# Designing a binder for ribosome-binding factor A, one mutant at a time

The target is ribosome-binding factor A, a bacterial protein.

Target sequence: MKKRADRVSQLLRQIISEAITFRWKHPHAQQITVQQVKVTDNIRSAKVYVGIMGEEVTKAEALEGLQDAVGFFKNEISQQTKLQFMPELKFIYDDTLDHADRINNLLNSIKK

Starting binder sequence: NPLPPEERSYYKMARYLYLDLEMDEKEFFEIRKEIREAFEKGDRKKIEKILKKIKRLREEYERERRERENQ

Modelled complex:
């Protein structure tokens, strides 16, 4: 049986990914892929791992934009789920995972 | 802009199926996609069909949970 924290991680991944793709207005939104969300067992903190395609300035600007938009993402979450506490969100860039995730996302986009 | 109130309600129902009734992850992703696409297009027949599907799934998963708790 999957732990509740793991299920919340997947729910948050879906909400944040869709918000970036369909609702967040940022010049680099199309270059961002949410790879994974990890929540603590008490669901008070959430790390959002992202891959970002582009030059280093694009990556820096995208990551800054994500962190500046924490309020937007918290609002997206609150509209779609009821959690006892809204977790603290931290966006984390991981270049190593970005390459593997880009390949997987390309394959998934072909399936659509 | 905030999500329309009706669309929010559907996402909260899907969350209940997934978090509280332990619905399969693949079914959960599919229902969320169906909700988004139906509301994006304003397809009232599909929106109604999704609600019927959610209600049916809720009944099925709630029955399964009761059966597990009784064993």
């Amino acid at each position: 049986m999957k732990k509740r924290a793991d299920r919340v991680s997947q729910l948050l991944r879906q909400i944040i990914s869709e918000a970036i793709t369909f609702r967040w207005k940022h010049p680099h939104a199309q270059q961002i892929t949410v790879q994974q969300v990890k929540v603590t067992d008490n669901i008070r903190s959430a790390k959002v791992y992202v891959g970002i395609m582009g030059e280093e300035v694009t990556k820096a600007e995208a990551l800054e934009g994500l962190q500046d938009a924490v309020g937007f993402f918290k609002n997206e979450i609150s509209q779609q789920t009821k959690l006892q506490f809204m977790p603290e969100l931290k966006f984390i860039y991981d270049d190593t995972l970005d390459h593997a995730d880009r390949i997987n996302n390309l394959l998934n986009s072909i399936k659509k | 802009n905030p999500l329309p109130p009706e669309e929010r309600s559907y996402y909260k129902m899907a969350r209940y199926l997934y978090l509280d009734l332990e619905m399969d992850e693949k079914e959960f992703f599919e229902i969320r996609k169906e909700i988004r696409e139906a509301f994006e297009k304003g397809d009232r027949k599909k929106i109604e069909k999704i609600l019927k599907k959610i209600k049916r799934l809720r009944e099925e998963y709630e029955r399964e949970r009761r059966e597990r708790e009784n064993q």

Every structure and every ranking below was computed, and no experiment stands behind any of them.

## E22->H / R36->W

The opening mutant made two replacements in the binder: E22, in the loop between helices 1 and 2, became histidine, and R36, on helix 2, became tryptophan. It ranked far worse than the starting design, which stayed the incumbent. E22 had packed against the target's R7, and R36 against the target's F22. With the mutant, the model could not settle on a reliable placement, so there were no new contacts to read. The old contacts alone don't explain so large a fall, or say which replacement caused it.

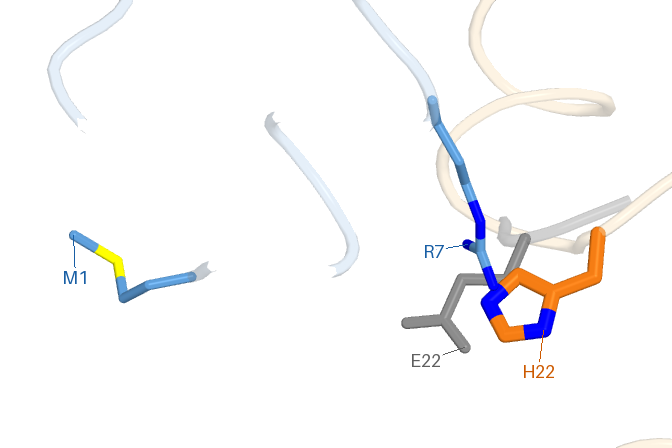
The E22->H replacement, with the old side chain in gray, the new one in orange and the target's M1 and R7 in blue. Throughout, dashed lines are the polar contacts of just the one model drawn; the description keeps to bonds found in a majority of the models.

## Y11->V / R32->N

Here Y11 on helix 1 became valine and R32 on helix 2 became asparagine. The pair was predicted to be severely damaging, and the incumbent was kept. Y11 had packed on the target's Q80. R32 had done more, pairing its charge with the target's E18 and hydrogen bonding to Q80. The binding pose was lost in the model. A likely reason is that asparagine, shorter and uncharged, cannot replace the salt bridge to E18, though the loss of Y11's ring may also have counted.

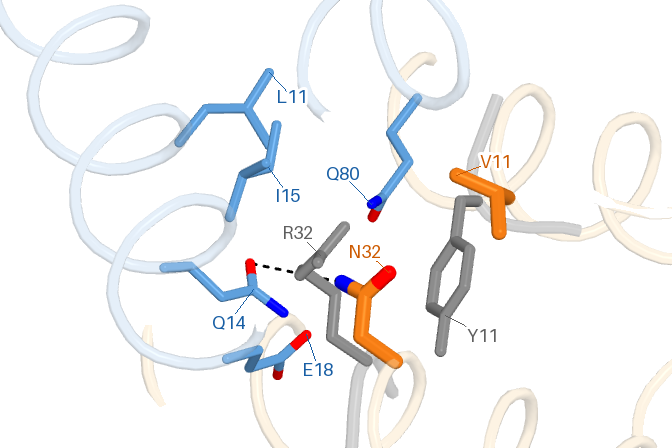
The R32->N and Y11->V replacements, shown with the target's L11, Q14, I15, E18 and Q80.

## L19->Y / E22->Y

This mutant placed tyrosine at two binder positions, L19 on helix 1 and E22 in the loop after it. The modelled interface deteriorated badly, so the starting design remained the incumbent. L19 had packed its greasy side chain on the target's R7, V8 and L11, while E22 lay against R7. No dependable pose came back. Tyrosine is bulkier than leucine and carries a polar hydroxyl, which may suit the patch around V8 and L11 poorly. The share owed to E22->Y is unknown.

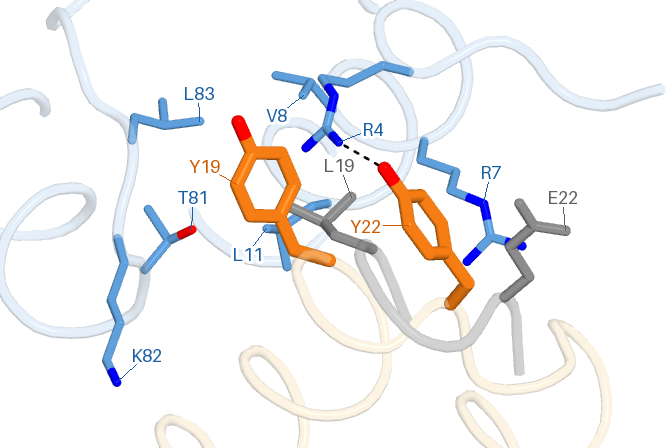
The L19->Y and E22->Y replacements, shown with the target's R4, R7, V8, L11, T81, K82 and L83.

## P2->Y / L3->S

Two neighbors in the binder's leading loop changed together: P2 to tyrosine and L3 to serine. The mutant ranked far worse, and the incumbent stood. P2 had made only marginal contact with the target's Q79. L3 had packed on R23, Q79 and Q80, and its backbone had hydrogen bonded to Q79. The model lost its grip on the binding mode. Serine is small and polar, so it probably could not replace leucine's packing, but the test did not separate the two replacements.

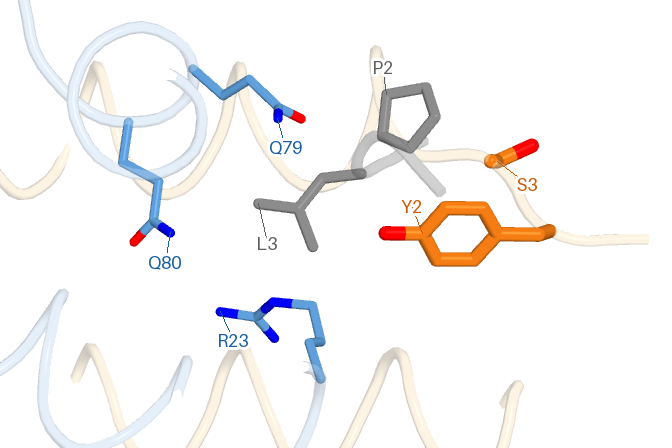
The L3->S and P2->Y replacements, laid onto the earlier design's pose beside the target's R23, Q79 and Q80.

## K12->L / E25->F

K12 on helix 1 became leucine, and E25 on helix 2 became phenylalanine. Predicted binding fell sharply, and the incumbent did not change. K12 had packed on the target's Q80. E25 had formed a salt bridge with the target's K2 and packed on Q10. The mutant gave no trustworthy pose. Phenylalanine has no charge to offer K2, so the lost salt bridge is a plausible cause, with K12->L a possible contributor.

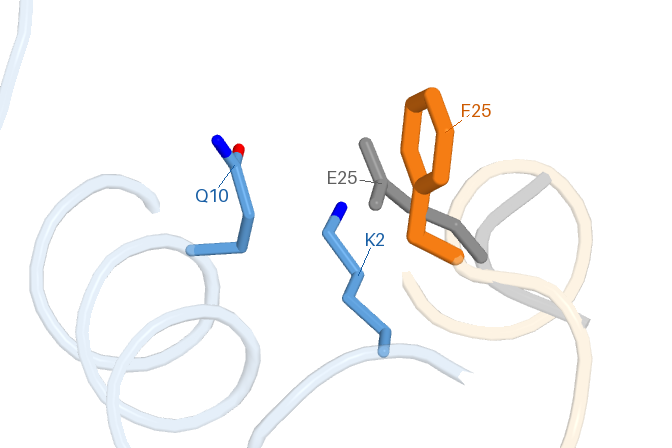
The E25->F replacement, laid onto the earlier design's pose beside the target's K2 and Q10.

## R8->T / F29->Q

R8, near the start of helix 1, became threonine, while F29 on helix 2 became glutamine. This too was predicted to be highly damaging, leaving the incumbent in place. R8 had packed on the target's Q79 and F29 on its Q14. Neither contact could be followed into the mutant, whose pose was unreliable. Both replacements gave up size, and F29->Q also swapped an aromatic ring for a polar chain, so weaker packing is a reasonable guess.

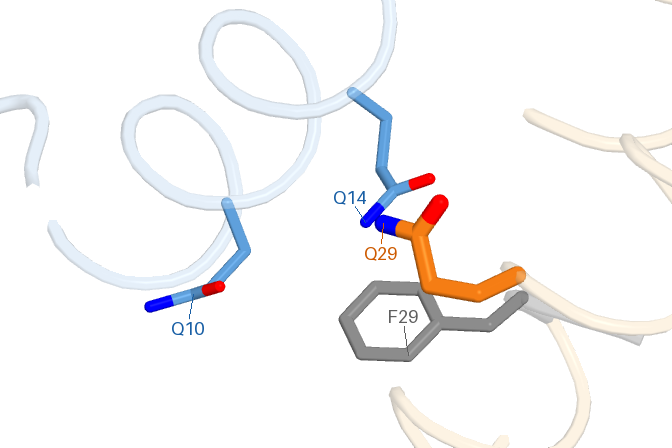
The F29->Q replacement, laid onto the earlier design's pose beside the target's Q10 and Q14.

## R8->K / E25->S

This mutant paired a conservative replacement, R8 to lysine, with a more drastic one, E25 to serine. It ranked far worse, and the starting design was still the incumbent. R8 had packed on the target's Q79; E25 had bridged to K2 and packed on Q10. Again the predicted complex fell apart. Lysine keeps R8's positive charge, whereas serine removes the negative charge facing K2. That makes E25->S the likelier culprit, although the pair was never split.

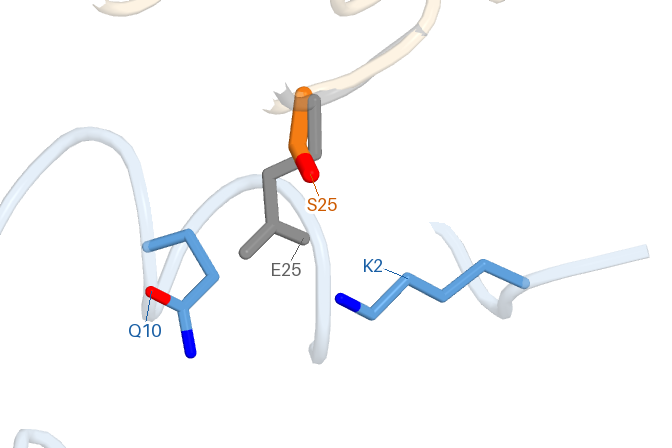
The E25->S replacement, laid onto the earlier design's pose beside the target's K2 and Q10.

## L19->I / E40->Q

L19 on helix 1 became isoleucine, and E40, farther along helix 2, became glutamine. The mutant ranked better and became the new incumbent, so both replacements were carried forward. I19 kept leucine's packing on the target's R7, V8 and L11 and added R4. E40 had made no steady contact with the target, and Q40 only grazed the target's F22. Isoleucine is as greasy as leucine, which probably let it keep this patch covered. How much Q40 contributed is unclear.

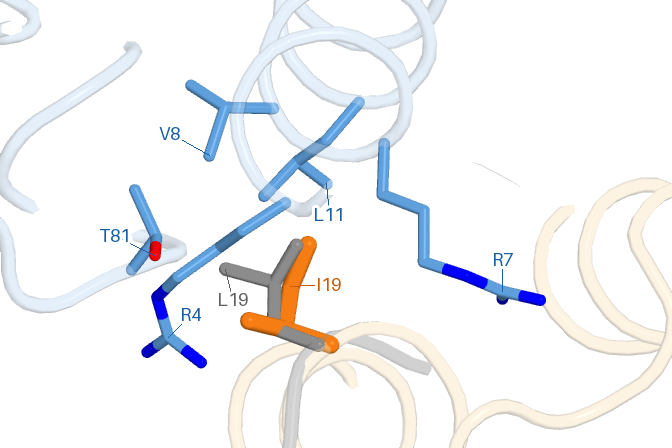
The L19->I replacement, shown with the target's R4, R7, V8, L11 and T81.

## K12->L / E22->R

On the new incumbent, K12 again became leucine, this time alongside E22 to arginine in the loop. The modelled interface deteriorated severely, and the incumbent held. K12 had packed on the target's Q80, and E22 on its R7. No stable placement emerged. E22->R would set a positive charge near the positive R7, so repulsion may have hurt. K12->L had now appeared in two mutants that fared very badly, each time with a partner that could share the blame.

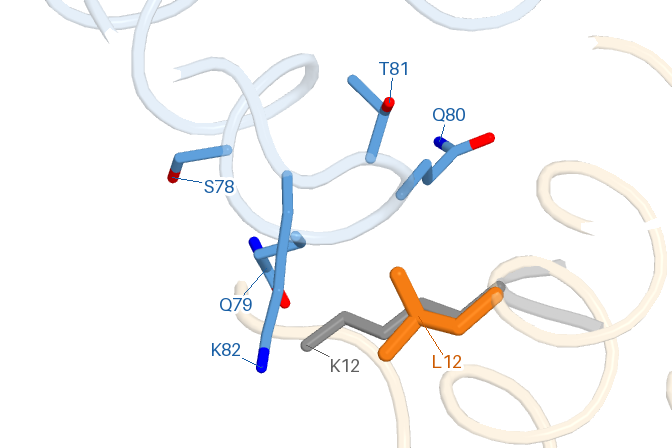
The K12->L replacement, shown with the target's S78, Q79, Q80, T81 and K82.

## Y18->Q / Q40->V

Y18 on helix 1 became glutamine, and Q40, a recent arrival on helix 2, became valine. The result ranked far worse than the incumbent, which was retained. Y18 had packed on the target's R7 and Q10 while its backbone hydrogen bonded to R7. Q40 had barely met the target's F22. The mutant's pose could not be trusted. Losing the aromatic ring at position 18 probably mattered more than changing a residue with so little contact, but that remains an inference.

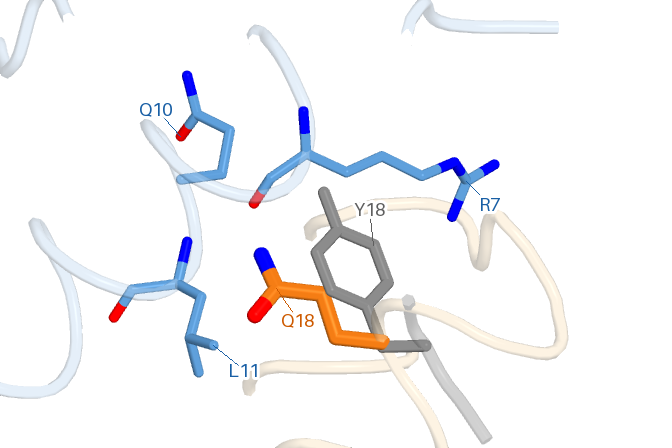
The Y18->Q replacement, laid onto the earlier design's pose beside the target's R7, Q10 and L11.

## K12->R / D20->E

Both replacements on helix 1 preserved charge: K12 became arginine and D20 became glutamate. The mutant ranked worse, though the complex held together, and the incumbent stayed. R12 still packed on the target's Q80, and its side chain gained hydrogen bonds to the backbone of S78 and Q79. E20 kept D20's salt bridge with the target's R4. On paper nothing was lost, so the contacts do not explain the decline.

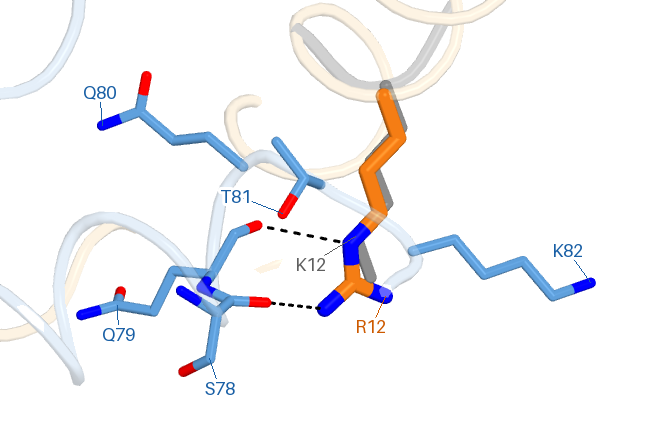
The K12->R replacement, shown with the target's S78, Q79, Q80, T81 and K82.

## R15->A / E22->G

R15 on helix 1 was cut back to alanine, and E22 in the loop to glycine. The pair was predicted to be advantageous, and both replacements joined the incumbent. R15 had packed on and hydrogen bonded to the target's T81 and bonded to the backbone of K82, but it also sat close to R4, another positive charge. A15 kept only the packing on T81. G22 scarcely touched M1 and R7.

Elsewhere, K12 spread its packing to Q79, T81 and K82, while Y18 lost Q10 and M23 lost its backbone hydrogen bond to R7. Relief from the repulsion between R15 and R4 may explain the gain, though E22->G was not tested apart.

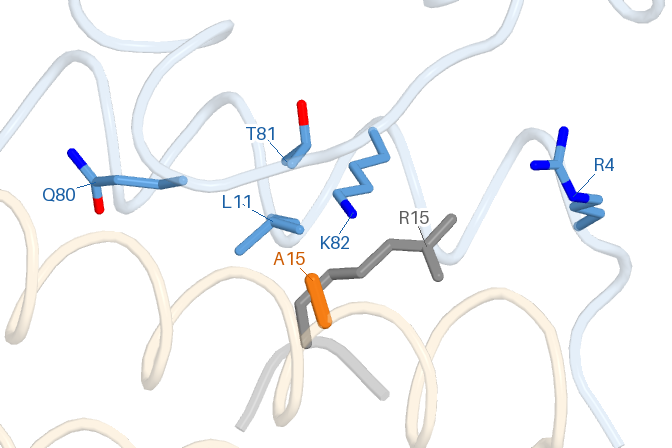
The R15->A replacement, shown with the target's R4, L11, Q80, T81 and K82.

## K12->R / L57->I

K12->R returned on the updated incumbent, joined by L57 to isoleucine on helix 3. The mutant was predicted to be tolerated, ranking about level, and the incumbent was not replaced. R12 kept packing on the target's Q79, Q80 and T81 but not K82, and its side chain hydrogen bonded to the backbone of S78, Q79 and T81. Position 57 had no steady target contact before or after. Arginine's new bonds may have offset the lost packing.

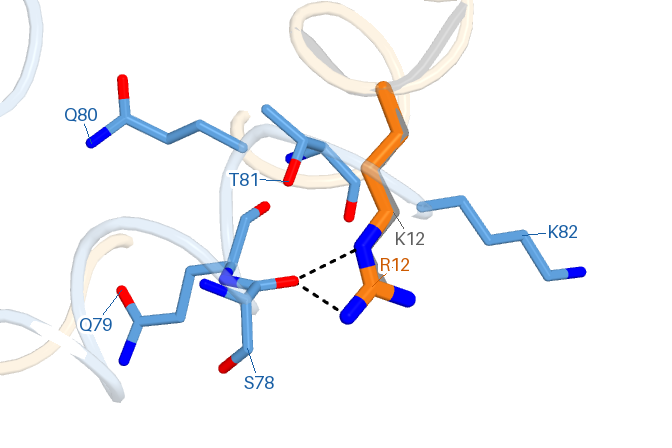
The K12->R replacement beside I57's mutant partner site, shown with the target's S78, Q79, Q80, T81 and K82.

## N1->S / I19->M

N1, at the tip of the leading loop, became serine, and I19 on helix 1 became methionine. Predicted quality was essentially unchanged, so the incumbent stayed. S1 brushed the target's R23 just as N1 had. M19 kept V8 and L11 and reached L83, but gave up R4, R7 and the backbone hydrogen bond to R7. A15 gained packing on L11 as R32 lost it. Methionine is also greasy, which may be why the swap cost so little.

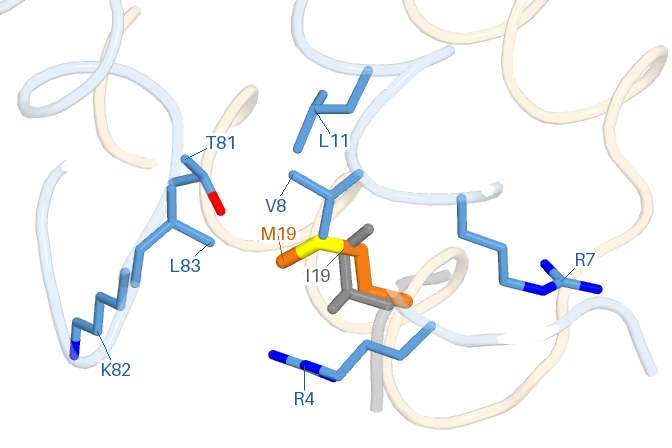
The I19->M replacement, shown with the target's R4, R7, V8, L11, T81, K82 and L83.

## E25->Q / R32->Q

Two charged residues on helix 2, E25 and R32, both became glutamine. The mutant ranked far worse, and the incumbent was kept. This time the pose was readable. Q25 exchanged the salt bridge with the target's K2 for a hydrogen bond. Q32 hydrogen bonded to Q14 but lost the salt bridge with E18, the bond to Q80 and the packing on L11. F29 also lost Q10. Losing two salt bridges together is the most natural explanation.

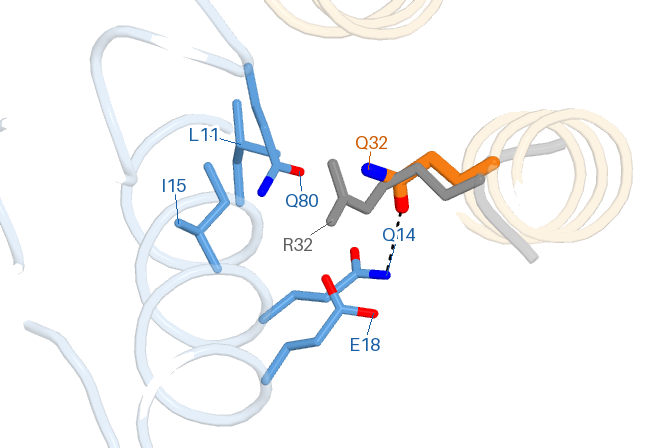
The R32->Q replacement, shown with the target's L11, Q14, I15, E18 and Q80.

## K12->R / F39->L

K12->R was paired here with F39 to leucine on helix 2. The mutant ranked worse, and the incumbent remained. R12 held K12's packing on the target's Q79, Q80, T81 and K82 and bonded to the backbone of S78 and Q79, but its charge now sat close to that of K82. F39 had no steady target contact, nor did L39. R32 gained Q14, while L3 lost Q80. Crowding of like charges at K82 may have contributed, but the contacts do not settle it.

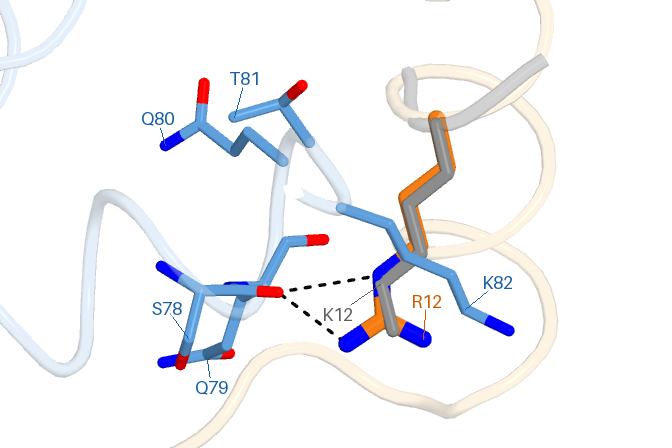
The K12->R replacement in the mutant with F39->L, shown with the target's S78, Q79, Q80, T81 and K82.

## Y11->E / R32->Y

Y11 on helix 1 became glutamate, and R32 on helix 2 became tyrosine. The pair was predicted to be severely damaging, and the incumbent was unchanged. E11 still packed on the target's Q80. Y32 kept a hydrogen bond to Q80 and packed on Q14, but lost L11 and the salt bridge with E18. R36 moved against E18 and came near the like-charged R23; L3 lost Q80 and K12 lost K82. The missing charge pair at position 32 is the likeliest reason, with Y11->E not excluded.

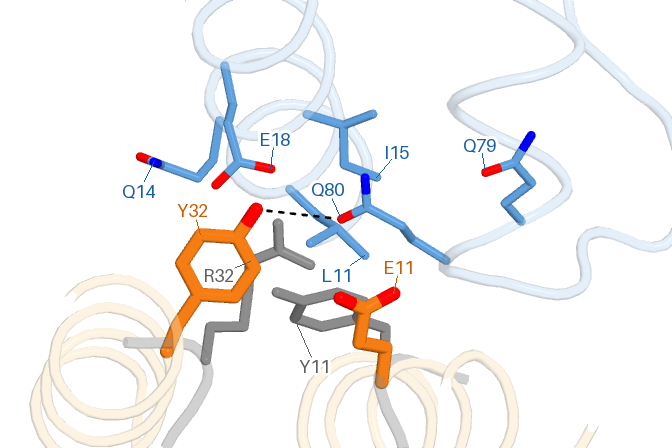
The R32->Y and Y11->E replacements, shown with the target's L11, Q14, I15, E18, Q79 and Q80.

## P2->Y / F29->Q

Two replacements seen earlier with other partners, P2->Y and F29->Q, were now combined. The modelled interface deteriorated, though the pose survived, and the incumbent stood. Y2 moved from a faint contact with the target's Q79 to an equally faint one with R23. F29 had packed on Q10 and Q14; Q29 only skimmed Q14. E25 picked up Q10, and R32 lost L11. The loss of phenylalanine's packing probably accounts for much of the decline.

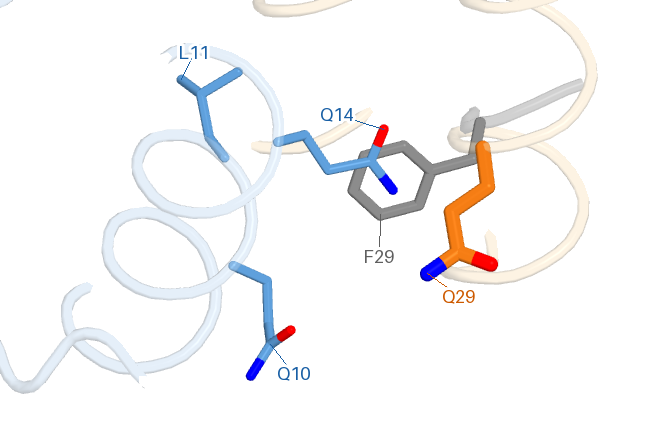
The F29->Q replacement, shown with the target's Q10, L11 and Q14.

## R8->K / A15->Y

On helix 1, R8 became lysine and A15 became tyrosine. The mutant ranked about the same, so the incumbent was not displaced. K8 packed on the target's Q79 as R8 had. Y15 reached well beyond A15's contact with T81, adding L11, K82 and L83. N1 gained a backbone hydrogen bond to R23 and E25 gained Q10, but K12 lost Q80. The wider contact brought no predicted gain, and the contacts do not show why.

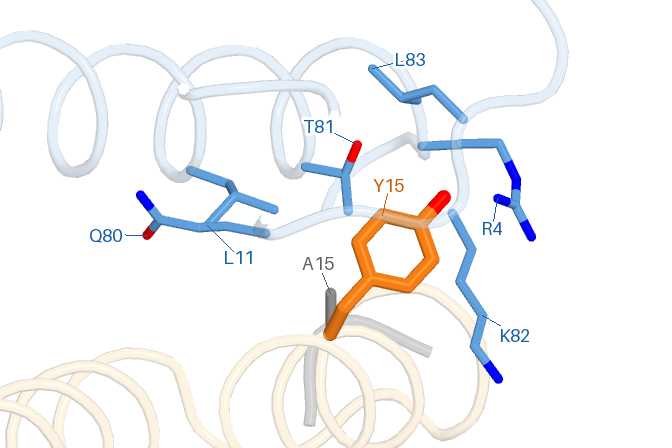
The A15->Y replacement, shown with the target's R4, L11, Q80, T81, K82 and L83.

## The best design

The overall best was the mutant that entered as R15->A / E22->G, built on L19->I / E40->Q. With those four replacements, it ranked far better than the starting design, and its predicted interface was confident.

Final binder sequence: NPLPPEERSYYKMAAYLYIDLGMDEKEFFEIRKEIREAFQKGDRKKIEKILKKIKRLREEYERERRERENQ

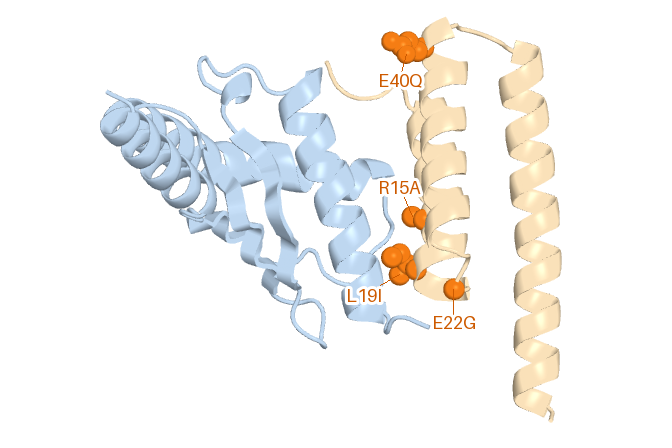
The whole final complex, with the target in pale blue, the binder in pale orange and the side chains that differ from the start as orange spheres.

## What this target wants from a binder

The predictions favor charge pairs on helix 2. Position 25 wants a negative side chain for the target's K2, and position 32 a positive one for E18. Every replacement that removed either charge ranked far worse, though always with a partner. At position 20, aspartate meets R4; glutamate kept that bridge in a mutant that still ranked worse.

Position 19 wants a greasy, unbranched or branched aliphatic chain against V8 and L11: isoleucine came with a gain and methionine was tolerated, while tyrosine came with a collapse. L3, Y18 and F29 appear to want their packing kept, since polar replacements there all accompanied losses. F28 packs on L11 but was never tested.

Position 12 favors lysine. Arginine made extra hydrogen bonds yet never ranked better, and leucine appeared only in failures. Position 8 accepted lysine in one pairing, so a long positive chain seems suitable beside Q79. Position 15 did well without a positive charge near R4, with alanine and tyrosine ranking alike. In the loop, glycine at 22 was compatible with a gain, whereas arginine, histidine and tyrosine were not.

The main things to avoid are unpaired positive charge near R4 and R7, loss of the bridges to K2 and E18, and polar replacements where the binder packs. More contacts alone did not promise a better ranking. Because the replacements came in pairs, these remain preferences suggested by the predictions, not separately proven rules.